Interviewer: What chemical problem does this site pose?

Designer: The target, a DNA-binding MarR family transcriptional regulator, offers a helical surface where acidic side chains sit close to arginines, with small hydrophobic patches between them. An antibody Fv has to meet both kinds of charge within one footprint. The structures and outcomes here are all computed, not measured.

Interviewer: The target sequence is: MIEPLYQAVQQTRPLLRHITGAVEAGLDETGLTVGLRAILEGLLLTGEASLPELTARLQLKRQFVHKMLGEGQEKSLVEALPHPRRKNGHHYRLSPQGRNLIEEIRARELRAMATFAQGFSSREIAAFIRVQAALNGFFRDMAGR

The starting Fv is: VH: EVQLVQSGAEVKKPGASVKVSCKASGYKITKSDLYWVRQAPGQGLEWIGEILGGGSVTNFNEKFKSRATLTVDTSTSTAYLELSSLRSEDTAVYYCARSFFAAYWGQGTLVTVSS VL: DIQMTQSPSSLSASVGDRVTITCKASQNVGSVVAWFQQKPGKAPKGLIRSASSLLSGVPSRFSGSGSGTDFTLTISSLQPEDFATYYCQQDRTSPLTFGQGTKVEIK

Folding the sequences together gives this model.
Amino acid sequence: MIEPLYQAVQQTRPLLRHITGAVEAGLDETGLTVGLRAILEGLLLTGEASLPELTARLQLKRQFVHKMLGEGQEKSLVEALPHPRRKNGHHYRLSPQGRNLIEEIRARELRAMATFAQGFSSREIAAFIRVQAALNGFFRDMAGR
Amino acid sequence: EVQLVQSGAEVKKPGASVKVSCKASGYKITKSDLYWVRQAPGQGLEWIGEILGGGSVTNFNEKFKSRATLTVDTSTSTAYLELSSLRSEDTAVYYCARSFFAAYWGQGTLVTVSS
Amino acid sequence: DIQMTQSPSSLSASVGDRVTITCKASQNVGSVVAWFQQKPGKAPKGLIRSASSLLSGVPSRFSGSGSGTDFTLTISSLQPEDFATYYCQQDRTSPLTFGQGTKVEIK
Repeated sequence: MIEPLYQAVQQTRPLLRHITGAVEAGLDETGLTVGLRAILEGLLLTGEASLPELTARLQLKRQFVHKMLGEGQEKSLVEALPHPRRKNGHHYRLSPQGRNLIEEIRARELRAMATFAQGFSSREIAAFIRVQAALNGFFRDMAGR
Repeated sequence: EVQLVQSGAEVKKPGASVKVSCKASGYKITKSDLYWVRQAPGQGLEWIGEILGGGSVTNFNEKFKSRATLTVDTSTSTAYLELSSLRSEDTAVYYCARSFFAAYWGQGTLVTVSS
Repeated sequence: DIQMTQSPSSLSASVGDRVTITCKASQNVGSVVAWFQQKPGKAPKGLIRSASSLLSGVPSRFSGSGSGTDFTLTISSLQPEDFATYYCQQDRTSPLTFGQGTKVEIK
């Protein structure tokens, strides 16, 4: 009912803090920030993307995504390509080095969750995904009012 | 400089337990993942399990899951492997290593199990 | 469990030779493969991570390639100090698994 849902919402802020801290700790040896990691994973999943496409997918500010793409290029983890249909536009993709790095990081993260995930049924996970998506949409709409 | 220094060789009787230590220096042990590997005489490398970053997550090779325990003591920057119910086939050199971007291995600890 | 199979089991080569060792995974492991060198009586030493990334302090004559199920370690010009056993490892999926090893002997 409404009180359990409200309590679940209240747990979102500490959960986000804990997730962010855990990701930062796992990246310490890589030299990556959480932001740059997010860009690399976004490109892994899309293969190739323009700045607007990546911004929309990650739900991050355009200026921040642009900055992270630049850092990725400096580190030779991201490559810029001329946009096939837009003058002065670019598509981005992972370099071979960038792809290998984010695949290794993702493998570690998934292994860290594997035993934890065994404590839940597929039905519980599916329900969580549905409720989380609905909450994200609900509060995004409220913030835009 | 990163170093992993392991405890000295051990001789145990069947049925006993052994606890091998792996002391980390040159980095914070809570910032890195470790795994444990063993190598029986004349044999290849066998992965035992891993303890990830914060010390709270462990994954094991099923072969060892019922007998192995991995821990980290952050106050002494030391990781531990404890293996119980030892048998002669557990005679091996036991290594700790940094997981993932591993360039660093401990020097190894010989555990000999004999009657 | 993902089985890693190395070929050959052993080889002999002369100083200066190009040496190639292969490793085949029983399932797709992406690029999440490492290579290690072990000399007799010593701990293993990391050479390559993520299929092709050379670890710090490893001579440039070592290189790695591959993705998916087929991986290769290459030594472009074999040196006397490269006498060792070489192992591949997948670290994509638990349990982490090693190949059986390839012993390289100098003629």

Numbering is sequential along each chain. H: and L: mark the binder's heavy and light chains, and target residues have no prefix. Each round is compared with the best design so far, the reference.

The first edit is L:S31->A, in CDR-L1. Does it compromise binding relative to the reference?

Designer: The serine hydrogen-bonds to N100 and E103 and rests against N100. Yes, predicted binding suffers badly, and no reliable pose emerges. Alanine lacks only the hydroxyl, which suggests that this group helps anchor the loop.

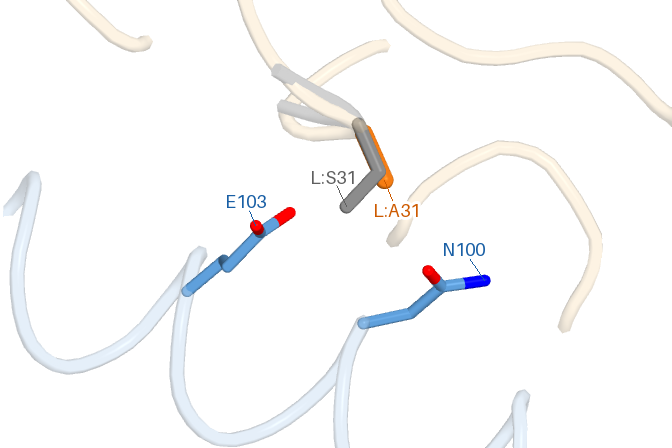
L:S31->A is shown beside N100 and E103, with the old side chain gray, the new one orange and target residues blue. The close-ups each come from a single predicted structure, whose polar contacts are dashed; the text goes by what most predictions agree on, which may be fewer bonds.

Interviewer: If we introduced H:F101->Y/L:G30->Y/L:V32->K, should we expect the binder to improve?

Designer: H:F101, in CDR-H3, grazes E29, T30, L101 and E104. In CDR-L1, L:G30 brushes E103, while L:V32 nestles against E103, E104 and A107. No, expect a steep decline. The variant cannot be placed with confidence. Larger side chains may crowd the helix, but no single edit can be blamed.

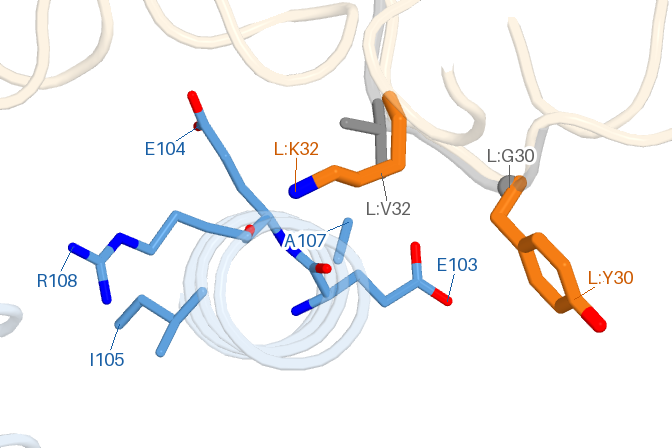
L:V32->K and L:G30->Y are laid onto the reference pose near E103, E104 and A107.

Interviewer: What happens to binding in the H:S99->T/L:S52->R variant?

Designer: H:S99, in CDR-H3, just reaches R111, and L:S52, in CDR-L2, hydrogen-bonds to N100. Predicted binding goes down sharply, leaving the pose uncertain. Arginine may be too long to keep the N100 bond, though the threonine could also contribute.

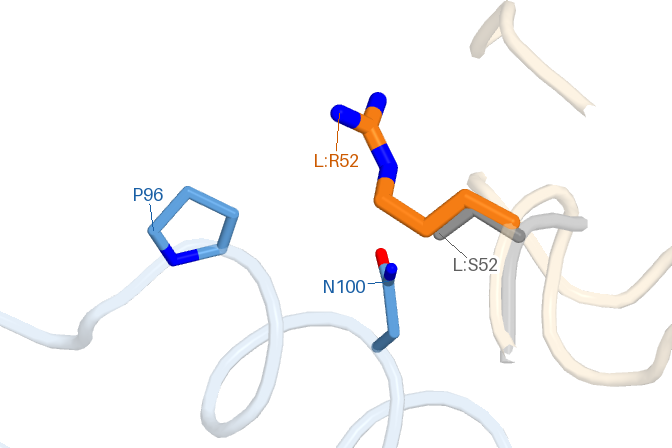
L:S52->R is shown with P96 and N100.

Interviewer: How would H:R98->A/H:F100->M/L:S31->Y change the interaction with the target?

Designer: In CDR-H3, H:R98 forms a salt bridge with E29 and H:F100 lies against E104 and R108. L:S31 bonds to N100 and E103. The edits would greatly weaken the modelled interaction. There is no dependable pose to inspect, and disturbing any of these three contact points could account for the loss.

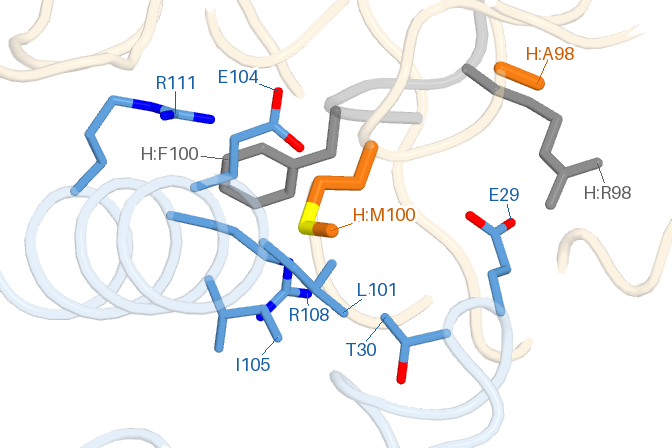
H:F100->M and H:R98->A are shown with target residues including E29, E104 and R108.

Interviewer: Does L:S31->E/L:V32->N compromise binding?

Designer: Together the original residues hold N100, E103, E104 and A107. Yes, binding is predicted to fall a long way, with no clear docking arrangement. Glutamate might repel E103, and asparagine puts a polar amide where a nonpolar side chain fits.

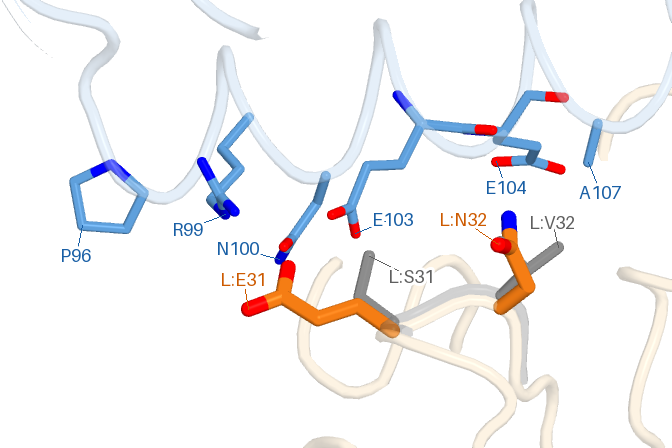
L:S31->E/L:V32->N is overlaid on the reference pose near N100, E103, E104 and A107.

Interviewer: If we introduced L:V32->T alone, should we expect an improvement?

Designer: That valine sits against E103, E104 and A107. No, expect a large decline, and the pose again becomes unreliable. Threonine has nearly valine's shape, with a hydroxyl replacing one methyl, so this position probably needs a nonpolar surface. Even glutamates have carbon stems to pack against.

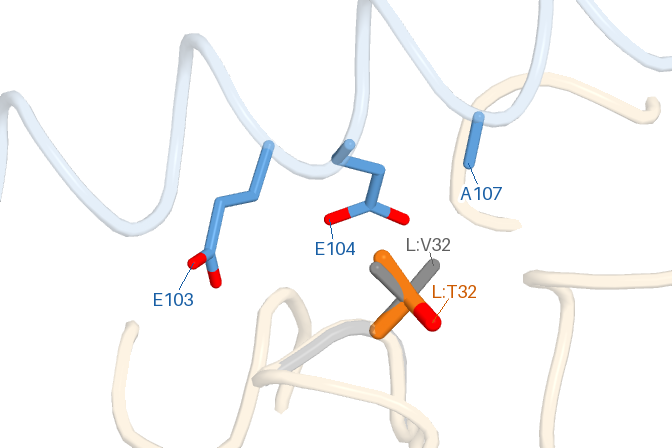
L:V32->T is shown with E103, E104 and A107.

Interviewer: What happens to binding with L:D91->S, in CDR-L3?

Designer: The aspartate hydrogen-bonds through its backbone to R111, and its negative charge lies near E104. Predicted binding goes up greatly, and this becomes the reference. Serine keeps the backbone bond, although H:N59 loses its hydrogen bond to T115. The likely gain is relief from repulsion between two carboxylates.

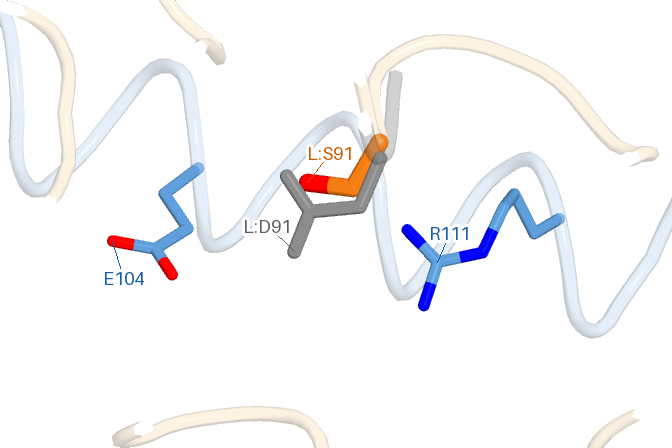
L:D91->S is shown with E104 and R111.

Interviewer: How would the neighbouring edit, L:R92->Q, change the interaction?

Designer: In the new reference, the arginine only skims A107 and R111. The edit likely wouldn't change computed binding, so it is not kept. Glutamine lightly touches A107, L110 and R111, and the H:N59 bond to T115 returns. Both side chains appear peripheral, and that recovered bond brings no evident gain.

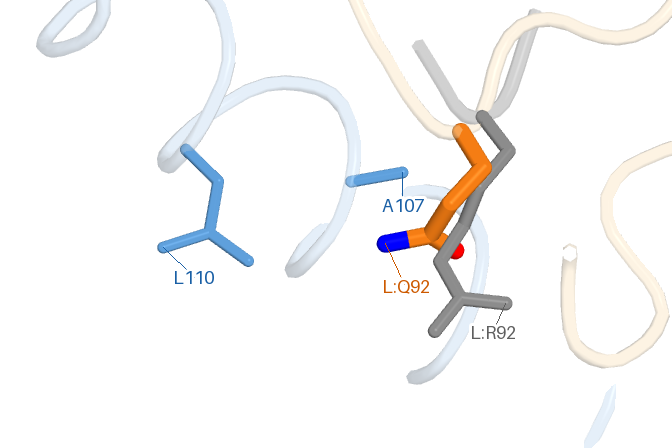
L:R92->Q is shown with A107 and L110.

Interviewer: Does L:S52->N compromise binding relative to the reference?

Designer: The serine hydrogen-bonds to N100. No, the variant is predicted to match the reference, which stays in place. Asparagine also bonds to N100, so either compact polar residue seems able to do the job.

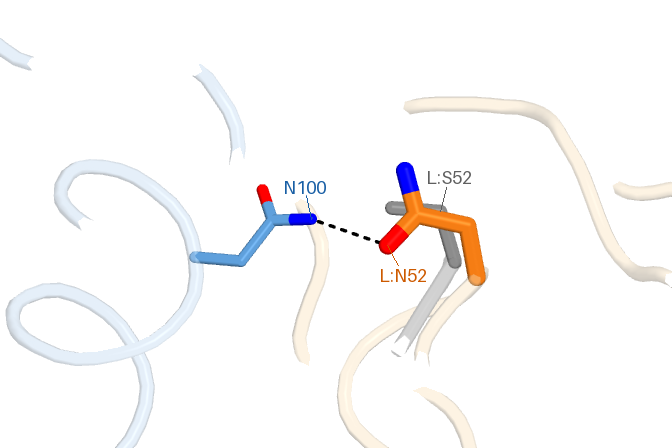
L:S52->N is shown beside N100.

Interviewer: Should we expect H:D33->S/H:L52->D/L:S50->F to improve the binder?

Designer: H:D33, in CDR-H1, forms a salt bridge with R108, and H:L52, in CDR-H2, covers A112. L:S50, in CDR-L2, fits against N100, bonds to it through the backbone, and also hydrogen-bonds to E104. No, expect a severe decline, without a trustworthy pose. The missing salt bridge, a charge against A112 and a bulky ring beside N100 are all plausible causes.

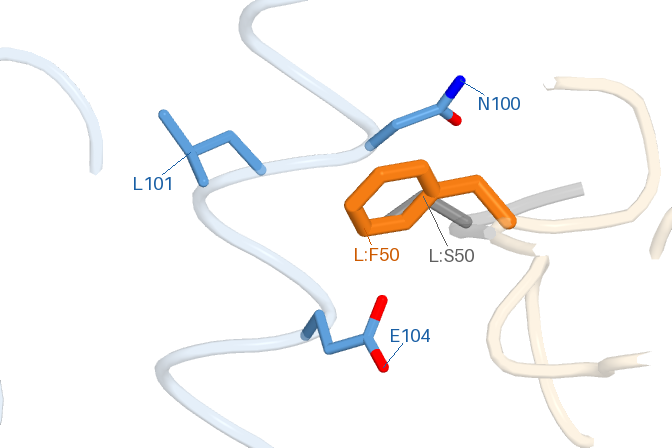
L:S50->F is shown with N100, L101 and E104.

Interviewer: What happens to binding in the H:F100->Y/L:S50->N variant?

Designer: H:F100 now rests on T30 and E104, while L:S50 bonds to N100 and E104. Predicted binding goes down. The tyrosine merely grazes E29, and the asparagine stays against N100, bonding to its backbone, but makes no bond to E104. Either the lost packing or the lost bond could explain the decline.

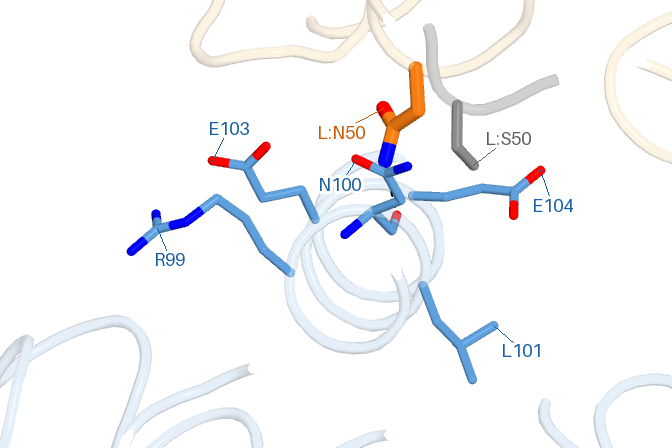
L:S50->N is shown with target residues including N100, E103 and E104.

Interviewer: How would H:D33->Y/H:F100->Y change the interaction?

Designer: H:D33 pairs with R108, and H:F100 contacts T30 and E104. The edits are expected to weaken it. H:Y33 leans on R108 without a salt bridge, H:Y100 packs against T30, E104, I105 and R108, and H:L52 loses its packing with A112. Since H:Y100 can evidently pack well, the lost charge pair is a reasonable suspect, although both variants carrying H:Y100 decline.

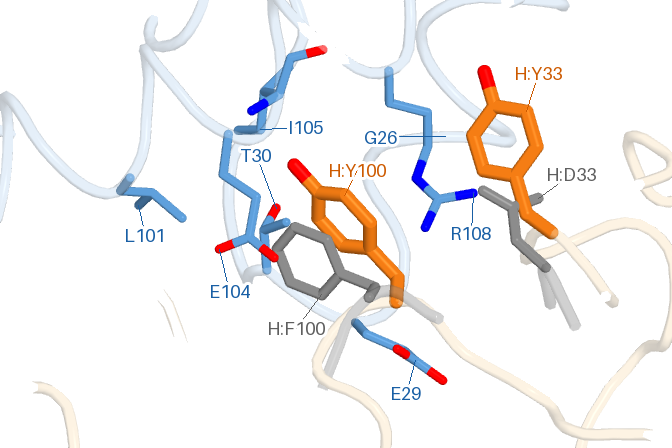
H:D33->Y/H:F100->Y is shown with target residues including T30, E104, I105 and R108.

Interviewer: Does L:S94->E/L:L96->Q, in CDR-L3, compromise binding?

Designer: L:S94 lightly touches R111, and L:L96 presses against it. Yes, modelled binding is weaker. The glutamate lies against R111 without forming a salt bridge, while the glutamine hardly reaches it. The new contact probably fails to repay the loss of leucine's nonpolar packing.

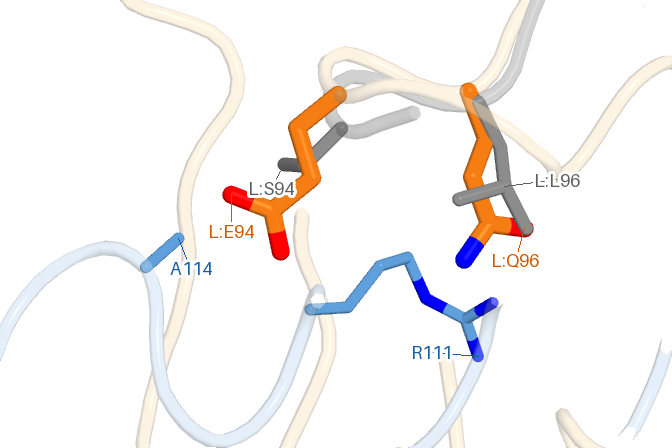
L:S94->E/L:L96->Q is shown with R111 and A114.

Interviewer: If we introduced H:K31->Y/L:R49->I/L:S50->Q, should we expect an improvement?

Designer: H:K31, in CDR-H1, lies against D28. The framework residue L:R49 forms a salt bridge with E104, and L:S50 bonds to N100 and E104. No, expect a large decline, with no convincing pose. Replacing two partners of E104 at once may be responsible, though the three effects cannot be separated.

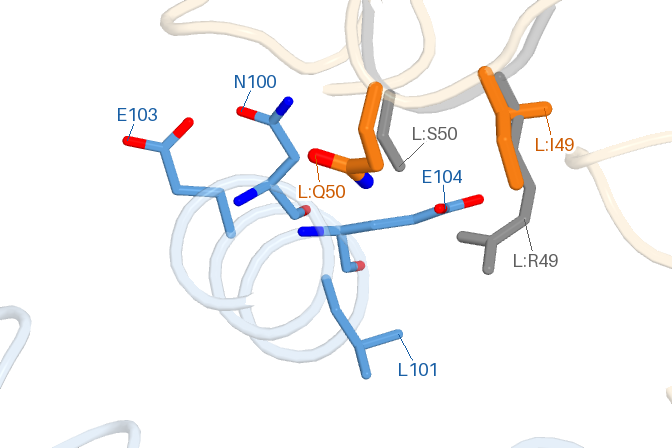
L:S50->Q and L:R49->I are laid onto the reference pose near N100, L101, E103 and E104.

Interviewer: What happens to binding with H:L52->I/H:F101->M/L:G30->R?

Designer: H:L52 sits on A112, H:F101 now rests against E29, and L:G30 brushes E103. Predicted binding goes up, and all three edits join the reference. Isoleucine contacts both R111 and A112, methionine settles against T30 and L101, and arginine lies along E103. The H:N59 bond to T115 also returns. Closer packing and a positive charge near an acidic patch may both help, but no edit can claim the credit alone.

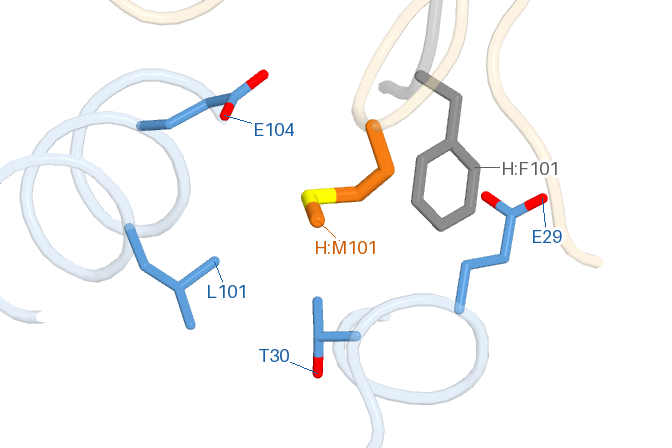
H:F101->M is shown with E29, T30, L101 and E104.

Interviewer: How would H:A103->N/L:R92->S change the interaction?

Designer: H:A103, in CDR-H3, has no consistent target contact, and L:R92 skims A107, L110 and R111. The pair is predicted to strengthen it, and both edits are kept. Asparagine likewise makes no lasting contact, serine only grazes A107 and R111, and H:D33 gains packing against R108. Contacts at the edited positions do not explain the gain.

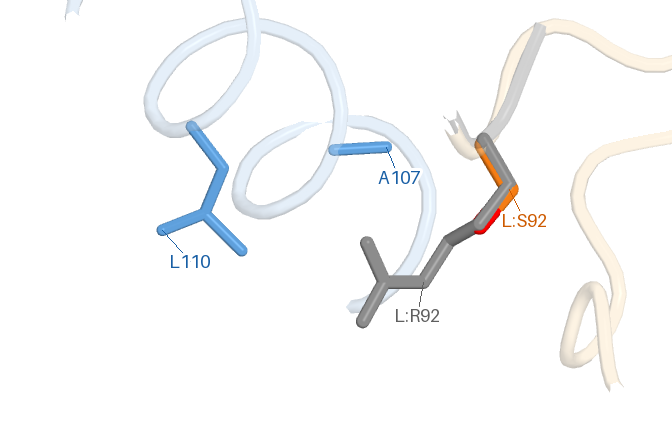
L:R92->S is shown with A107 and L110.

Interviewer: Which design is best overall?

Designer: The one carrying H:L52->I/H:F101->M/H:A103->N/L:G30->R/L:D91->S/L:R92->S. It is predicted to bind far better than the start, with a confidently modelled interface. Its sequence is: VH: EVQLVQSGAEVKKPGASVKVSCKASGYKITKSDLYWVRQAPGQGLEWIGEIIGGGSVTNFNEKFKSRATLTVDTSTSTAYLELSSLRSEDTAVYYCARSFMANYWGQGTLVTVSS VL: DIQMTQSPSSLSASVGDRVTITCKASQNVRSVVAWFQQKPGKAPKGLIRSASSLLSGVPSRFSGSGSGTDFTLTISSLQPEDFATYYCQQSSTSPLTFGQGTKVEIK

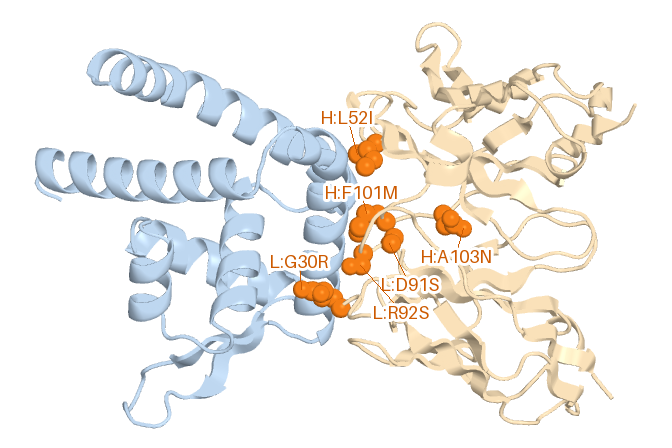
The whole final complex is shown with the target pale blue, the binder pale orange and side chains that differ from the start as orange spheres.

Interviewer: So what does this target want from a binder?

Designer: The predictions favor matching each charge locally. Acidic H:D33 and H:E50 meet R108 and R111, while basic H:R98 and L:R49 meet E29 and E104, although no round isolates any of these salt bridges. Around N100 they favor small hydrogen-bonding residues: serine at L:31 and L:50, and serine or asparagine at L:52.

Nonpolar packing supports those bonds. L:V32 fits against E103, E104 and A107, H:F100 and H:M101 together cover T30, L101 and I105, and H:I52, H:V57 and L:L96 cover R111 and A112.

The clearest single gain comes from a neutral serine at L:91, so avoid an acid there beside E104. The predictions also argue against removing the L:S31 hydroxyl or making L:32 polar and, less certainly, against bulky residues around N100 or giving up the salt bridges.